Target, bacterial small ribosomal subunit protein uS9: MAATNTNYGTGRRKSAVARVWIQPGEGKITINGREFAHYLGRPVLEILVKSPLVHLGMEGRWDVKATTKGGGITGQAGAIKLGISRALVEYDETLRKELRAGGFLTRDPRIKERKKYGRKKARRGFQFVKR

Starting design, an 80-residue minibinder: EYELDYNVTVKGAVKGEYNGYRTLIAWTDDDDDEFVIGLFGKRNDDGSFEAKLVYIDDDDEEYEVEISEESFEELMAFFQ

Predicted structure:
Amino acid sequence: MAATNTNYGTGRRKSAVARVWIQPGEGKITINGREFAHYLGRPVLEILVKSPLVHLGMEGRWDVKATTKGGGITGQAGAIKLGISRALVEYDETLRKELRAGGFLTRDPRIKERKKYGRKKARRGFQFVKR
Amino acid sequence: EYELDYNVTVKGAVKGEYNGYRTLIAWTDDDDDEFVIGLFGKRNDDGSFEAKLVYIDDDDEEYEVEISEESFEELMAFFQ
Repeated sequence: MAATNTNYGTGRRKSAVARVWIQPGEGKITINGREFAHYLGRPVLEILVKSPLVHLGMEGRWDVKATTKGGGITGQAGAIKLGISRALVEYDETLRKELRAGGFLTRDPRIKERKKYGRKKARRGFQFVKR
Repeated sequence: EYELDYNVTVKGAVKGEYNGYRTLIAWTDDDDDEFVIGLFGKRNDDGSFEAKLVYIDDDDEEYEVEISEESFEELMAFFQ
């Protein structure tokens, strides 16, 4: 049952899909009916999911409900992050520029700007090699 | 055994705090690329510094590597 002040967004990351509803509140986040930290189980992912709100200085002002399916937990966290970002833009279109500048929105994954070049490059950066 | 090399293209990052740690969480492109990288650093009461880098891959496997305070500060500065 949707609340009166609810805004909606969807997100995708790999094969994960998220549906996200936000409403004014006190910062409660649930995923698939569970408290988000319990659902994610990893501090990195908890921070990732909250990052759009933290970036905008809106942490603690929104309650978030998300449902997810598909993919792994990291993909789901990324999908939720995008879903939150899109729900915030639905709430206030003026947030789009700031969210895009922070790397929270993409126009089209297929338009792969310069960033796809780093995926296959043998250049300086993080690289995990199992030995 | 895992080798750490700072060769990652970052789409976005956010700095913050988590349970007393200074944090930076960075993520890569939306596609099948690199995943999520977390930096956590904390000054203890005795003056020592705890720092670690956390990496979560495509298969949701988490890797945690202790790093020096020097490396932590370099990485924090790199992700601006």

The site comprised a largely nonpolar helical face of the target (Pro43 to Val54), nearby basic residues including Arg13 and Arg42, and the C-terminal tail. The binder's strands covered the helical face, while its N-terminal loop paired with the tail's backbone. All structures and binding outcomes were computed rather than measured. Each trial introduced substitutions into the best binder so far, termed the template.

In trial 1, p.Asp5Leu + p.Val8Ile probably tightened binding, and the variant became the template. In the N-terminal loop, Leu5 kept a backbone hydrogen bond to target Gln127 and moved its packing to Val129. Ile8 settled against target Gly125 and Phe126, which valine had only grazed. Added nonpolar contact may have helped, although neither substitution was isolated.

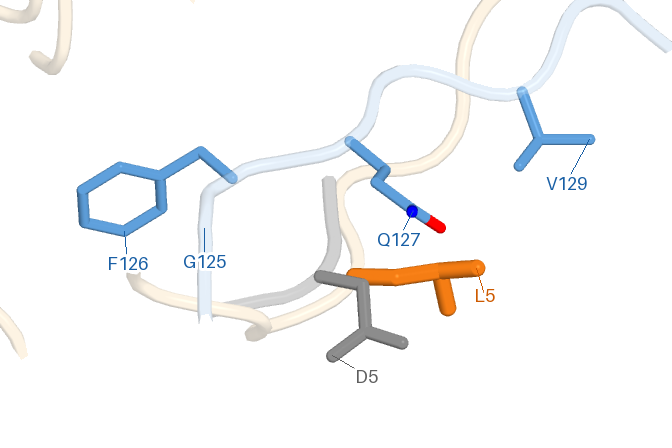
p.Asp5Leu beside target Gln127 and Val129, with the old side chain gray, the new one orange and target residues blue. Only one of the repeated predictions is pictured each time, with dashes for its possible hydrogen bonds; the text counts only contacts that most of the models share.

In trial 2, the binder bearing p.Glu1Arg + p.Glu34Lys was predicted to engage the target about as tightly as the template, which was retained. Arg1 lost the backbone bond to target Arg131, Lys34 could not sustain the salt bridge to target Arg13, and the pose shifted. Neither interaction appeared essential.

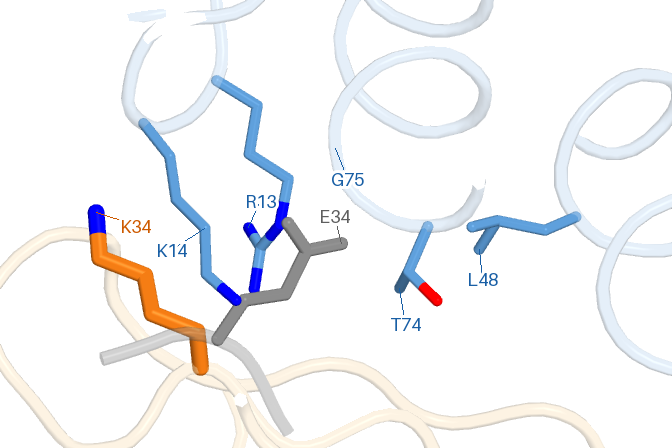
p.Glu34Lys with target Arg13, Lys14 and Thr74.

In trial 3, p.Asp33Ser + p.Tyr55Trp was set against the template, and its predicted binding was indistinguishable. Loop residue 33 gave up only marginal contact. On strand 4, Trp55 lost tyrosine's packing against target Phe128, while binder Asp31 gained a potentially compensating salt bridge to target Lys115. Neither substitution was kept.

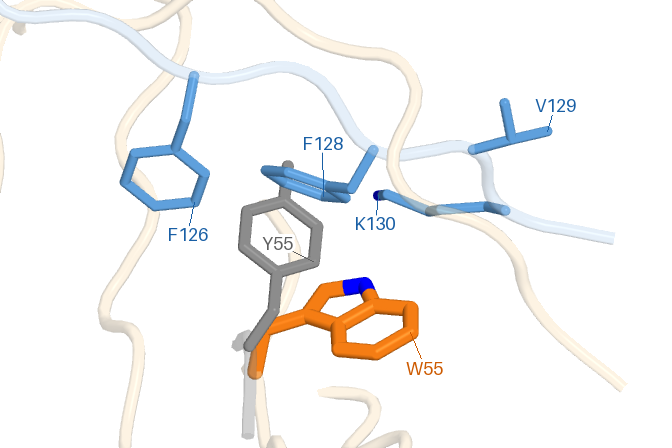
p.Tyr55Trp with target Phe126 and Phe128.

Taken on its own, the trial 4 variant, p.Tyr2Phe + p.Ile8Tyr + p.Glu34Asp + p.Phe40Tyr, was expected to bind far less tightly and was discarded. Phe2 and Tyr8 still touched the target's tail, and Asp34 still bridged to target Arg13. On strand 3, however, Tyr40 lost target Pro43 and Val44, keeping only Ile47, and binder Tyr18 lost its hydrogen bond to target Glu46. The added hydroxyl may have disturbed this nonpolar patch.

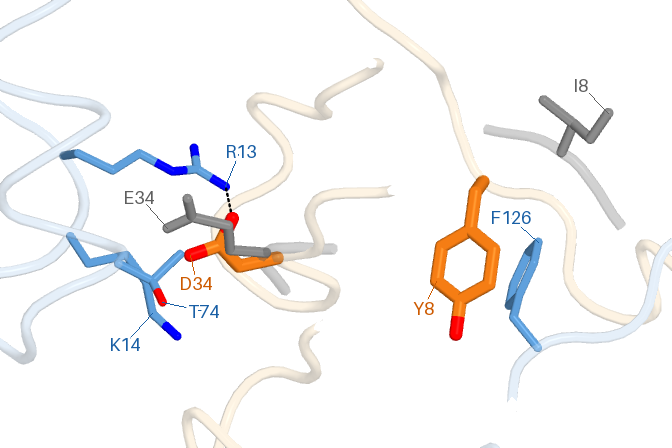
p.Glu34Asp and p.Ile8Tyr with target Arg13 and Phe126, the old binder overlaid on the new pose.

In trial 5, modelling placed p.Leu5Lys + p.Asp58Asn level with the template, which stood. Lys5 reproduced leucine's contacts with target Gln127 and Val129, as might be expected of a backbone bond and a long aliphatic stem. Neutral Asn58 gave up a salt bridge to target Lys14 without evident cost.

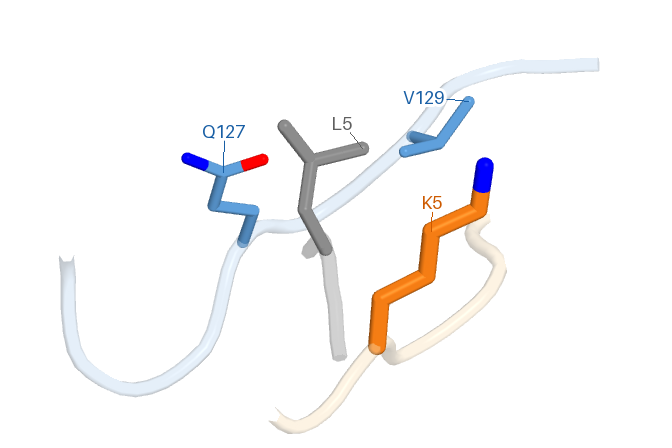
p.Leu5Lys with target Gln127 and Val129.

In trial 6, p.Asp31Glu + p.Tyr63Trp probably weakened binding and was not adopted. Asp31 had formed a salt bridge with target Arg107, whereas the longer glutamate lay near the like-charged target Glu113. On strand 5, Trp63 lost tyrosine's contact with target Phe128. Either repulsion or lost packing could have been responsible.

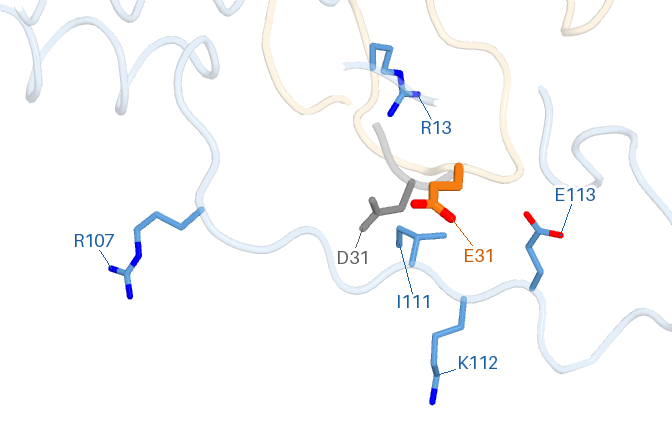
p.Asp31Glu with target Arg107 and Glu113.

In trial 7, the binder bearing p.Thr9Gln + p.Tyr18Leu was predicted to engage the target far less tightly, so the template stayed. Position 9 made no stable contact in either form. On strand 1, Leu18 still met target Pro43 and Ile47 but lost both packing and hydrogen bonding with Glu46. Removal of tyrosine's ring and hydroxyl was the likelier cause.

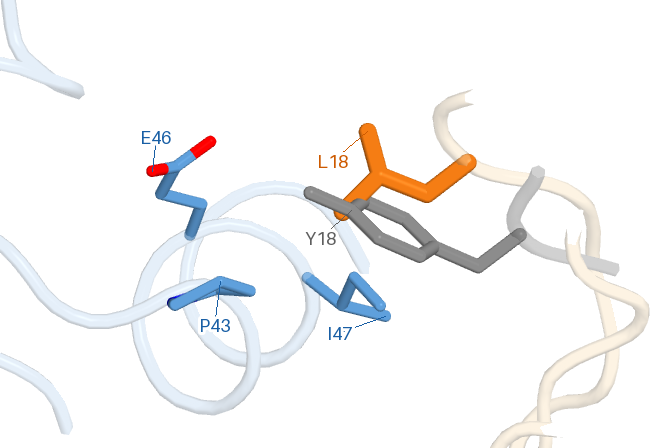
p.Tyr18Leu with target Pro43, Glu46 and Ile47.

In trial 8, comparison of p.Glu3Phe + p.Asp29Glu + p.Ile37Ala + p.Leu53Ala with the template showed similar predicted binding, and the set was dropped. Phe3 packed against target Val129 but lost the backbone bond there and a salt bridge to Arg131. Both alanines lost target Phe126, while Glu29 exchanged contact with target Arg107 for a backbone bond to Arg13. The contacts did not explain why so much loosening along the tail was tolerated.

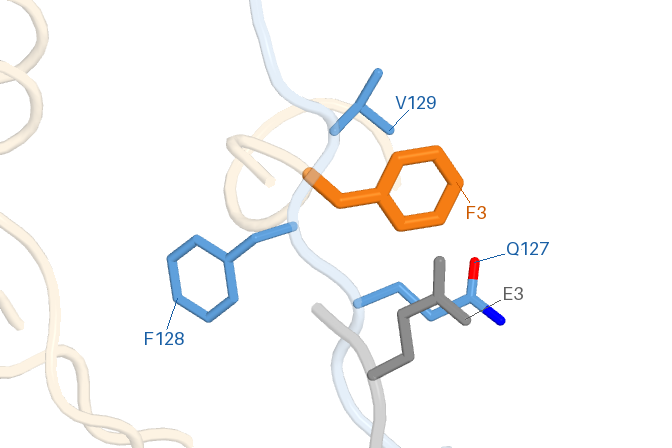
p.Glu3Phe with target Gln127 to Val129, the old binder overlaid on the new pose.

The trial 9 variant, p.Ile8Val + p.Thr9Asp, was expected to bind about as tightly as the template and did not replace it. Val8 withdrew from target Gly125 and Phe126, and Asp9, like threonine, found no lasting partner. This cast doubt on isoleucine as the sole source of the gain in trial 1.

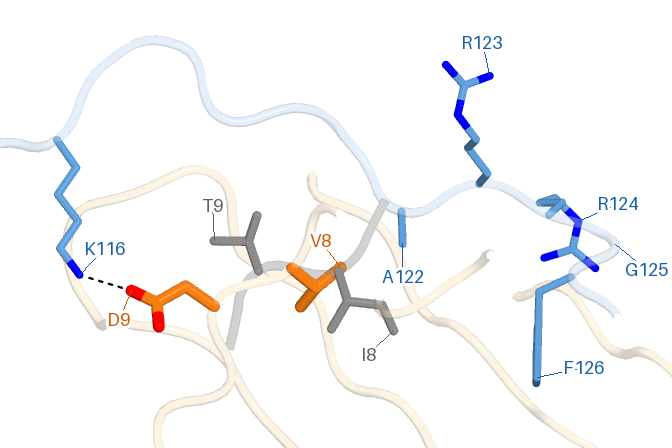
p.Ile8Val and p.Thr9Asp with target Arg123 to Phe126.

In trial 10, modelling placed p.Tyr6Lys + p.Asn7Asp + p.Lys11Ser + p.Glu34Ala above the template, and all were carried forward. Positions 6 and 7 had little or no target contact before or after. Ser11 relaxed its contact with target Gly103, and Ala34 lost the salt bridge to target Arg13. Meanwhile, the backbones of binder Thr28 and Asp58 gained hydrogen bonds to target Arg13 and Lys14, respectively. The benefit may therefore have been indirect.

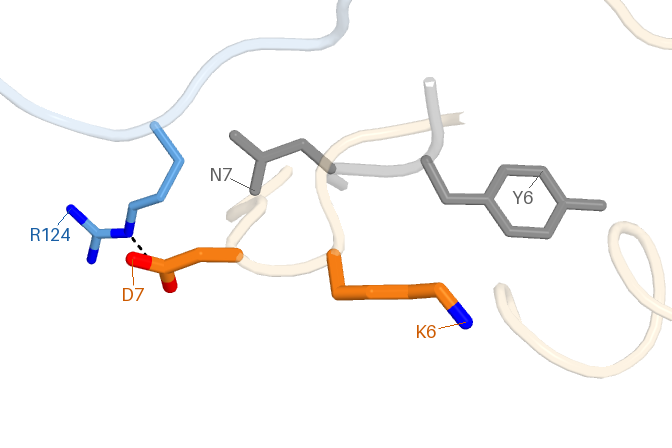
p.Asn7Asp and p.Tyr6Lys with target Arg124, the old binder overlaid on the new pose.

In trial 11, p.Asp60Asn + p.Glu62Gln probably left binding much as it was, and the template was unchanged. On strand 5, Asn60 preserved hydrogen bonds to target Arg42 and Thr74, which an amide can make without a charge. Gln62 lost its salt bridge to target Arg42, possibly offset by new binder contacts with target Arg13.

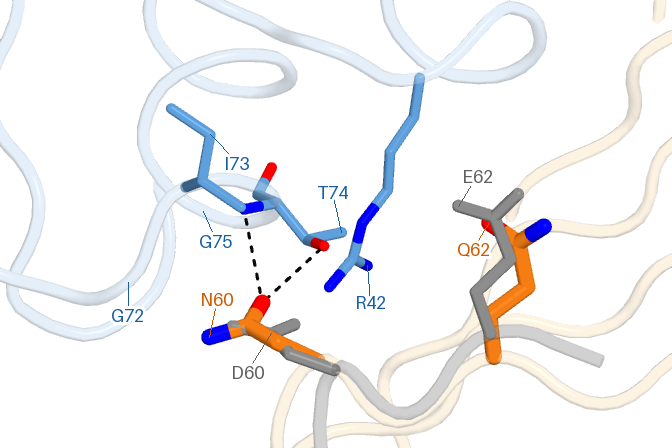
p.Asp60Asn and p.Glu62Gln with target Arg42 and Thr74.

In trial 12, the binder bearing p.Thr28Asn + p.Phe79Leu was predicted to engage the target more tightly and became the template. Asn28, on strand 2, kept its backbone bond to target Arg13, while helix residue Leu79 lost contact with target Phe126. The gain may have arisen elsewhere: binder Asp29 formed a salt bridge with target Lys81, and the backbone of binder Phe35 bonded to target Arg13.

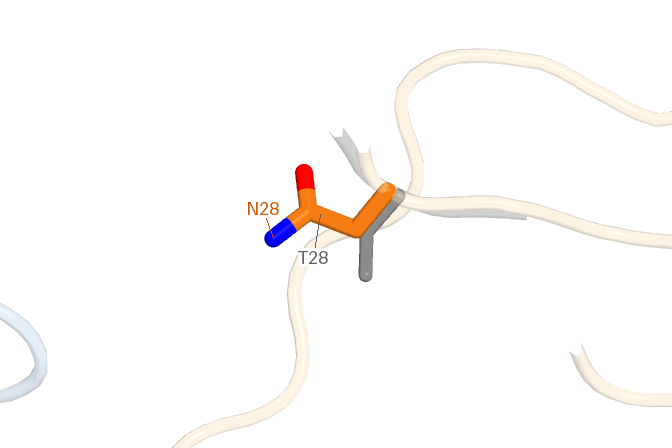
p.Thr28Asn, with no target residue close enough to be drawn.

In trial 13, p.Leu5Asp + p.Gly16Ala was set against the template, found superior in predicted binding and adopted. Leu5 had by then lost stable contact; the restored aspartate brushed target Arg123 and Arg124, whose charge could suit it. Ala16, on strand 1, placed a methyl lightly against target Ile47 and Val54, which glycine had not reached. Binder Tyr2 and Glu3 also gained tail contacts, so the source of the benefit remained uncertain.

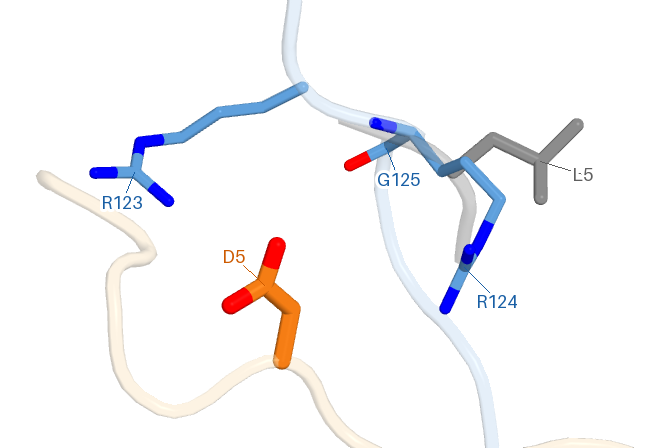
p.Leu5Asp with target Arg123 to Gly125, the old binder overlaid on the new pose.

The trial 14 variant, p.Glu3Arg + p.Ala16Trp, was expected to bind far less tightly than the template and was rejected. Arg3 remained engaged with target Gln127 to Val129. Trp16 reached target Lys50, Val54 and Glu59, but binder Tyr18 lost target Pro43 and its hydrogen bond to Glu46. The bulky indole may have displaced this neighbor from the helix.

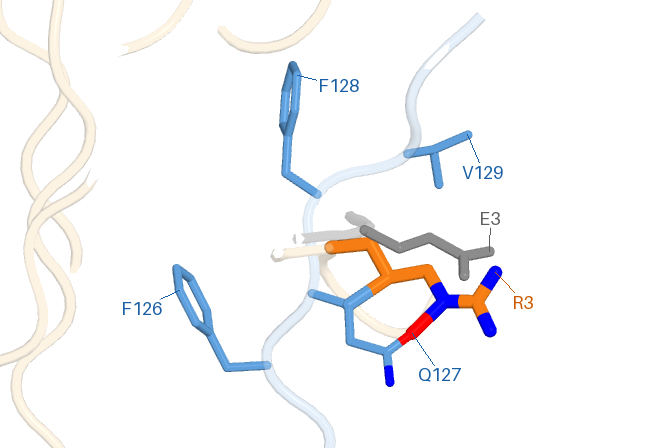
p.Glu3Arg with target Phe126 to Val129.

In trial 15, modelling put p.Val10Ile + p.Phe78Tyr on a par with the template, which was kept. Neither the loop position nor the helix position held contact with the target before or after, consistent with the neutral outcome.

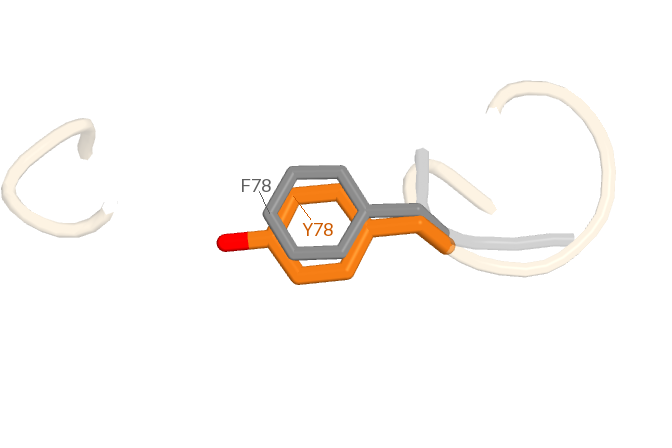
p.Phe78Tyr, with no target residue close enough to be drawn.

In trial 16, p.Glu1Gln + p.Ala16Arg + p.Ile25Phe + p.Asp58Val probably weakened binding greatly and was discarded. The variant could not be placed reliably on the target, leaving its contacts unknown. In the template, Glu1 had touched target Lys130, Asp58 had paired with target Lys14, and Ile25 had packed against target Val44 and Ile47. Larger side chains at 16 and 25 may have crowded the helical face.

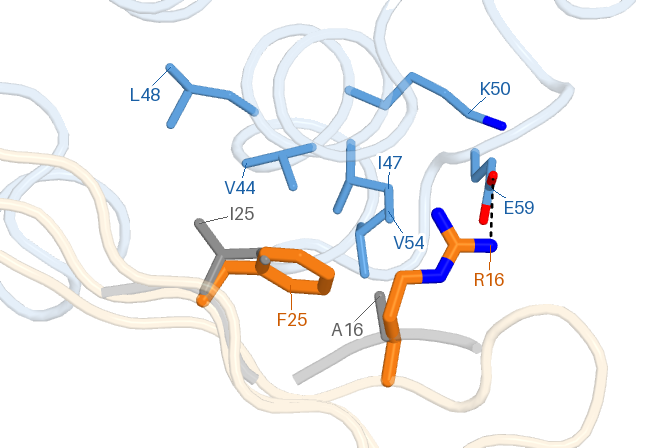
p.Ala16Arg and p.Ile25Phe with target Val44, Ile47 and Val54.

In trial 17, the binder bearing p.Thr9Val + p.Phe35Tyr was predicted to engage the target about as tightly as the template, which remained. Val9 came faintly into contact with target Glu113, and Tyr35, like phenylalanine, only skimmed target Arg13. The pose shifted, but both positions appeared peripheral.

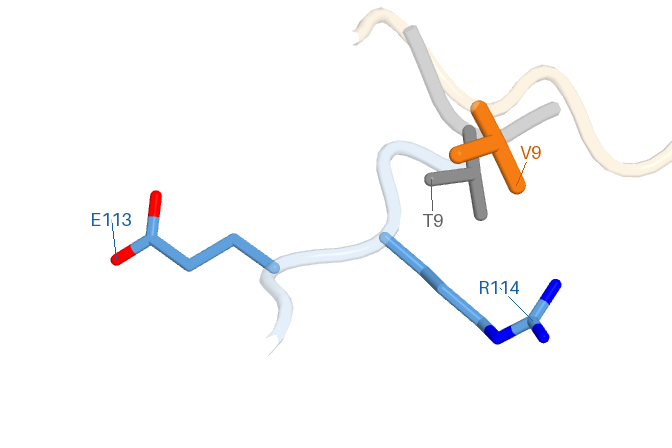
p.Thr9Val with target Glu113 and Arg114, the old binder overlaid on the new pose.

The best design was the trial 13 variant, which had a confidently modelled interface and was predicted to bind far better than the starting design. It carried p.Tyr6Lys + p.Asn7Asp + p.Val8Ile + p.Lys11Ser + p.Gly16Ala + p.Thr28Asn + p.Glu34Ala + p.Phe79Leu.

Final sequence: EYELDKDITVSGAVKAEYNGYRTLIAWNDDDDDAFVIGLFGKRNDDGSFEAKLVYIDDDDEEYEVEISEESFEELMAFLQ

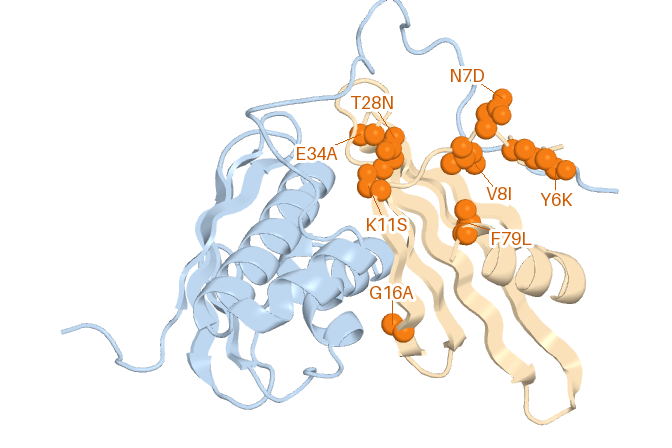
The final complex, with the target pale blue, the binder pale orange and side chains differing from the start as orange spheres.

Overall, the predictions favored a close nonpolar fit to the target's helical face, supplied by binder Val14, Ile25, Trp27, Val36, Phe40, Val54 and Ile56. Binder Tyr18 appeared central, since its hydrogen bond to target Glu46 was lost in every large decline with a reliable pose. Around this core, the favored binder offered acidic or hydrogen-bonding groups at 28, 29, 31, 58, 60 and 62 to the target's basic residues, although several salt bridges seemed dispensable. The target's tail accepted backbone pairing from binder residues 2 to 4 and hydrophobic cover over Phe126 and Phe128, and tolerated more variation. Although tested only alongside other substitutions, the changes the predictions disfavored were bulk at binder positions 16 and 25, a hydroxyl at 40, a longer acid at 31, tryptophan at 63 and replacement of Tyr18 by leucine.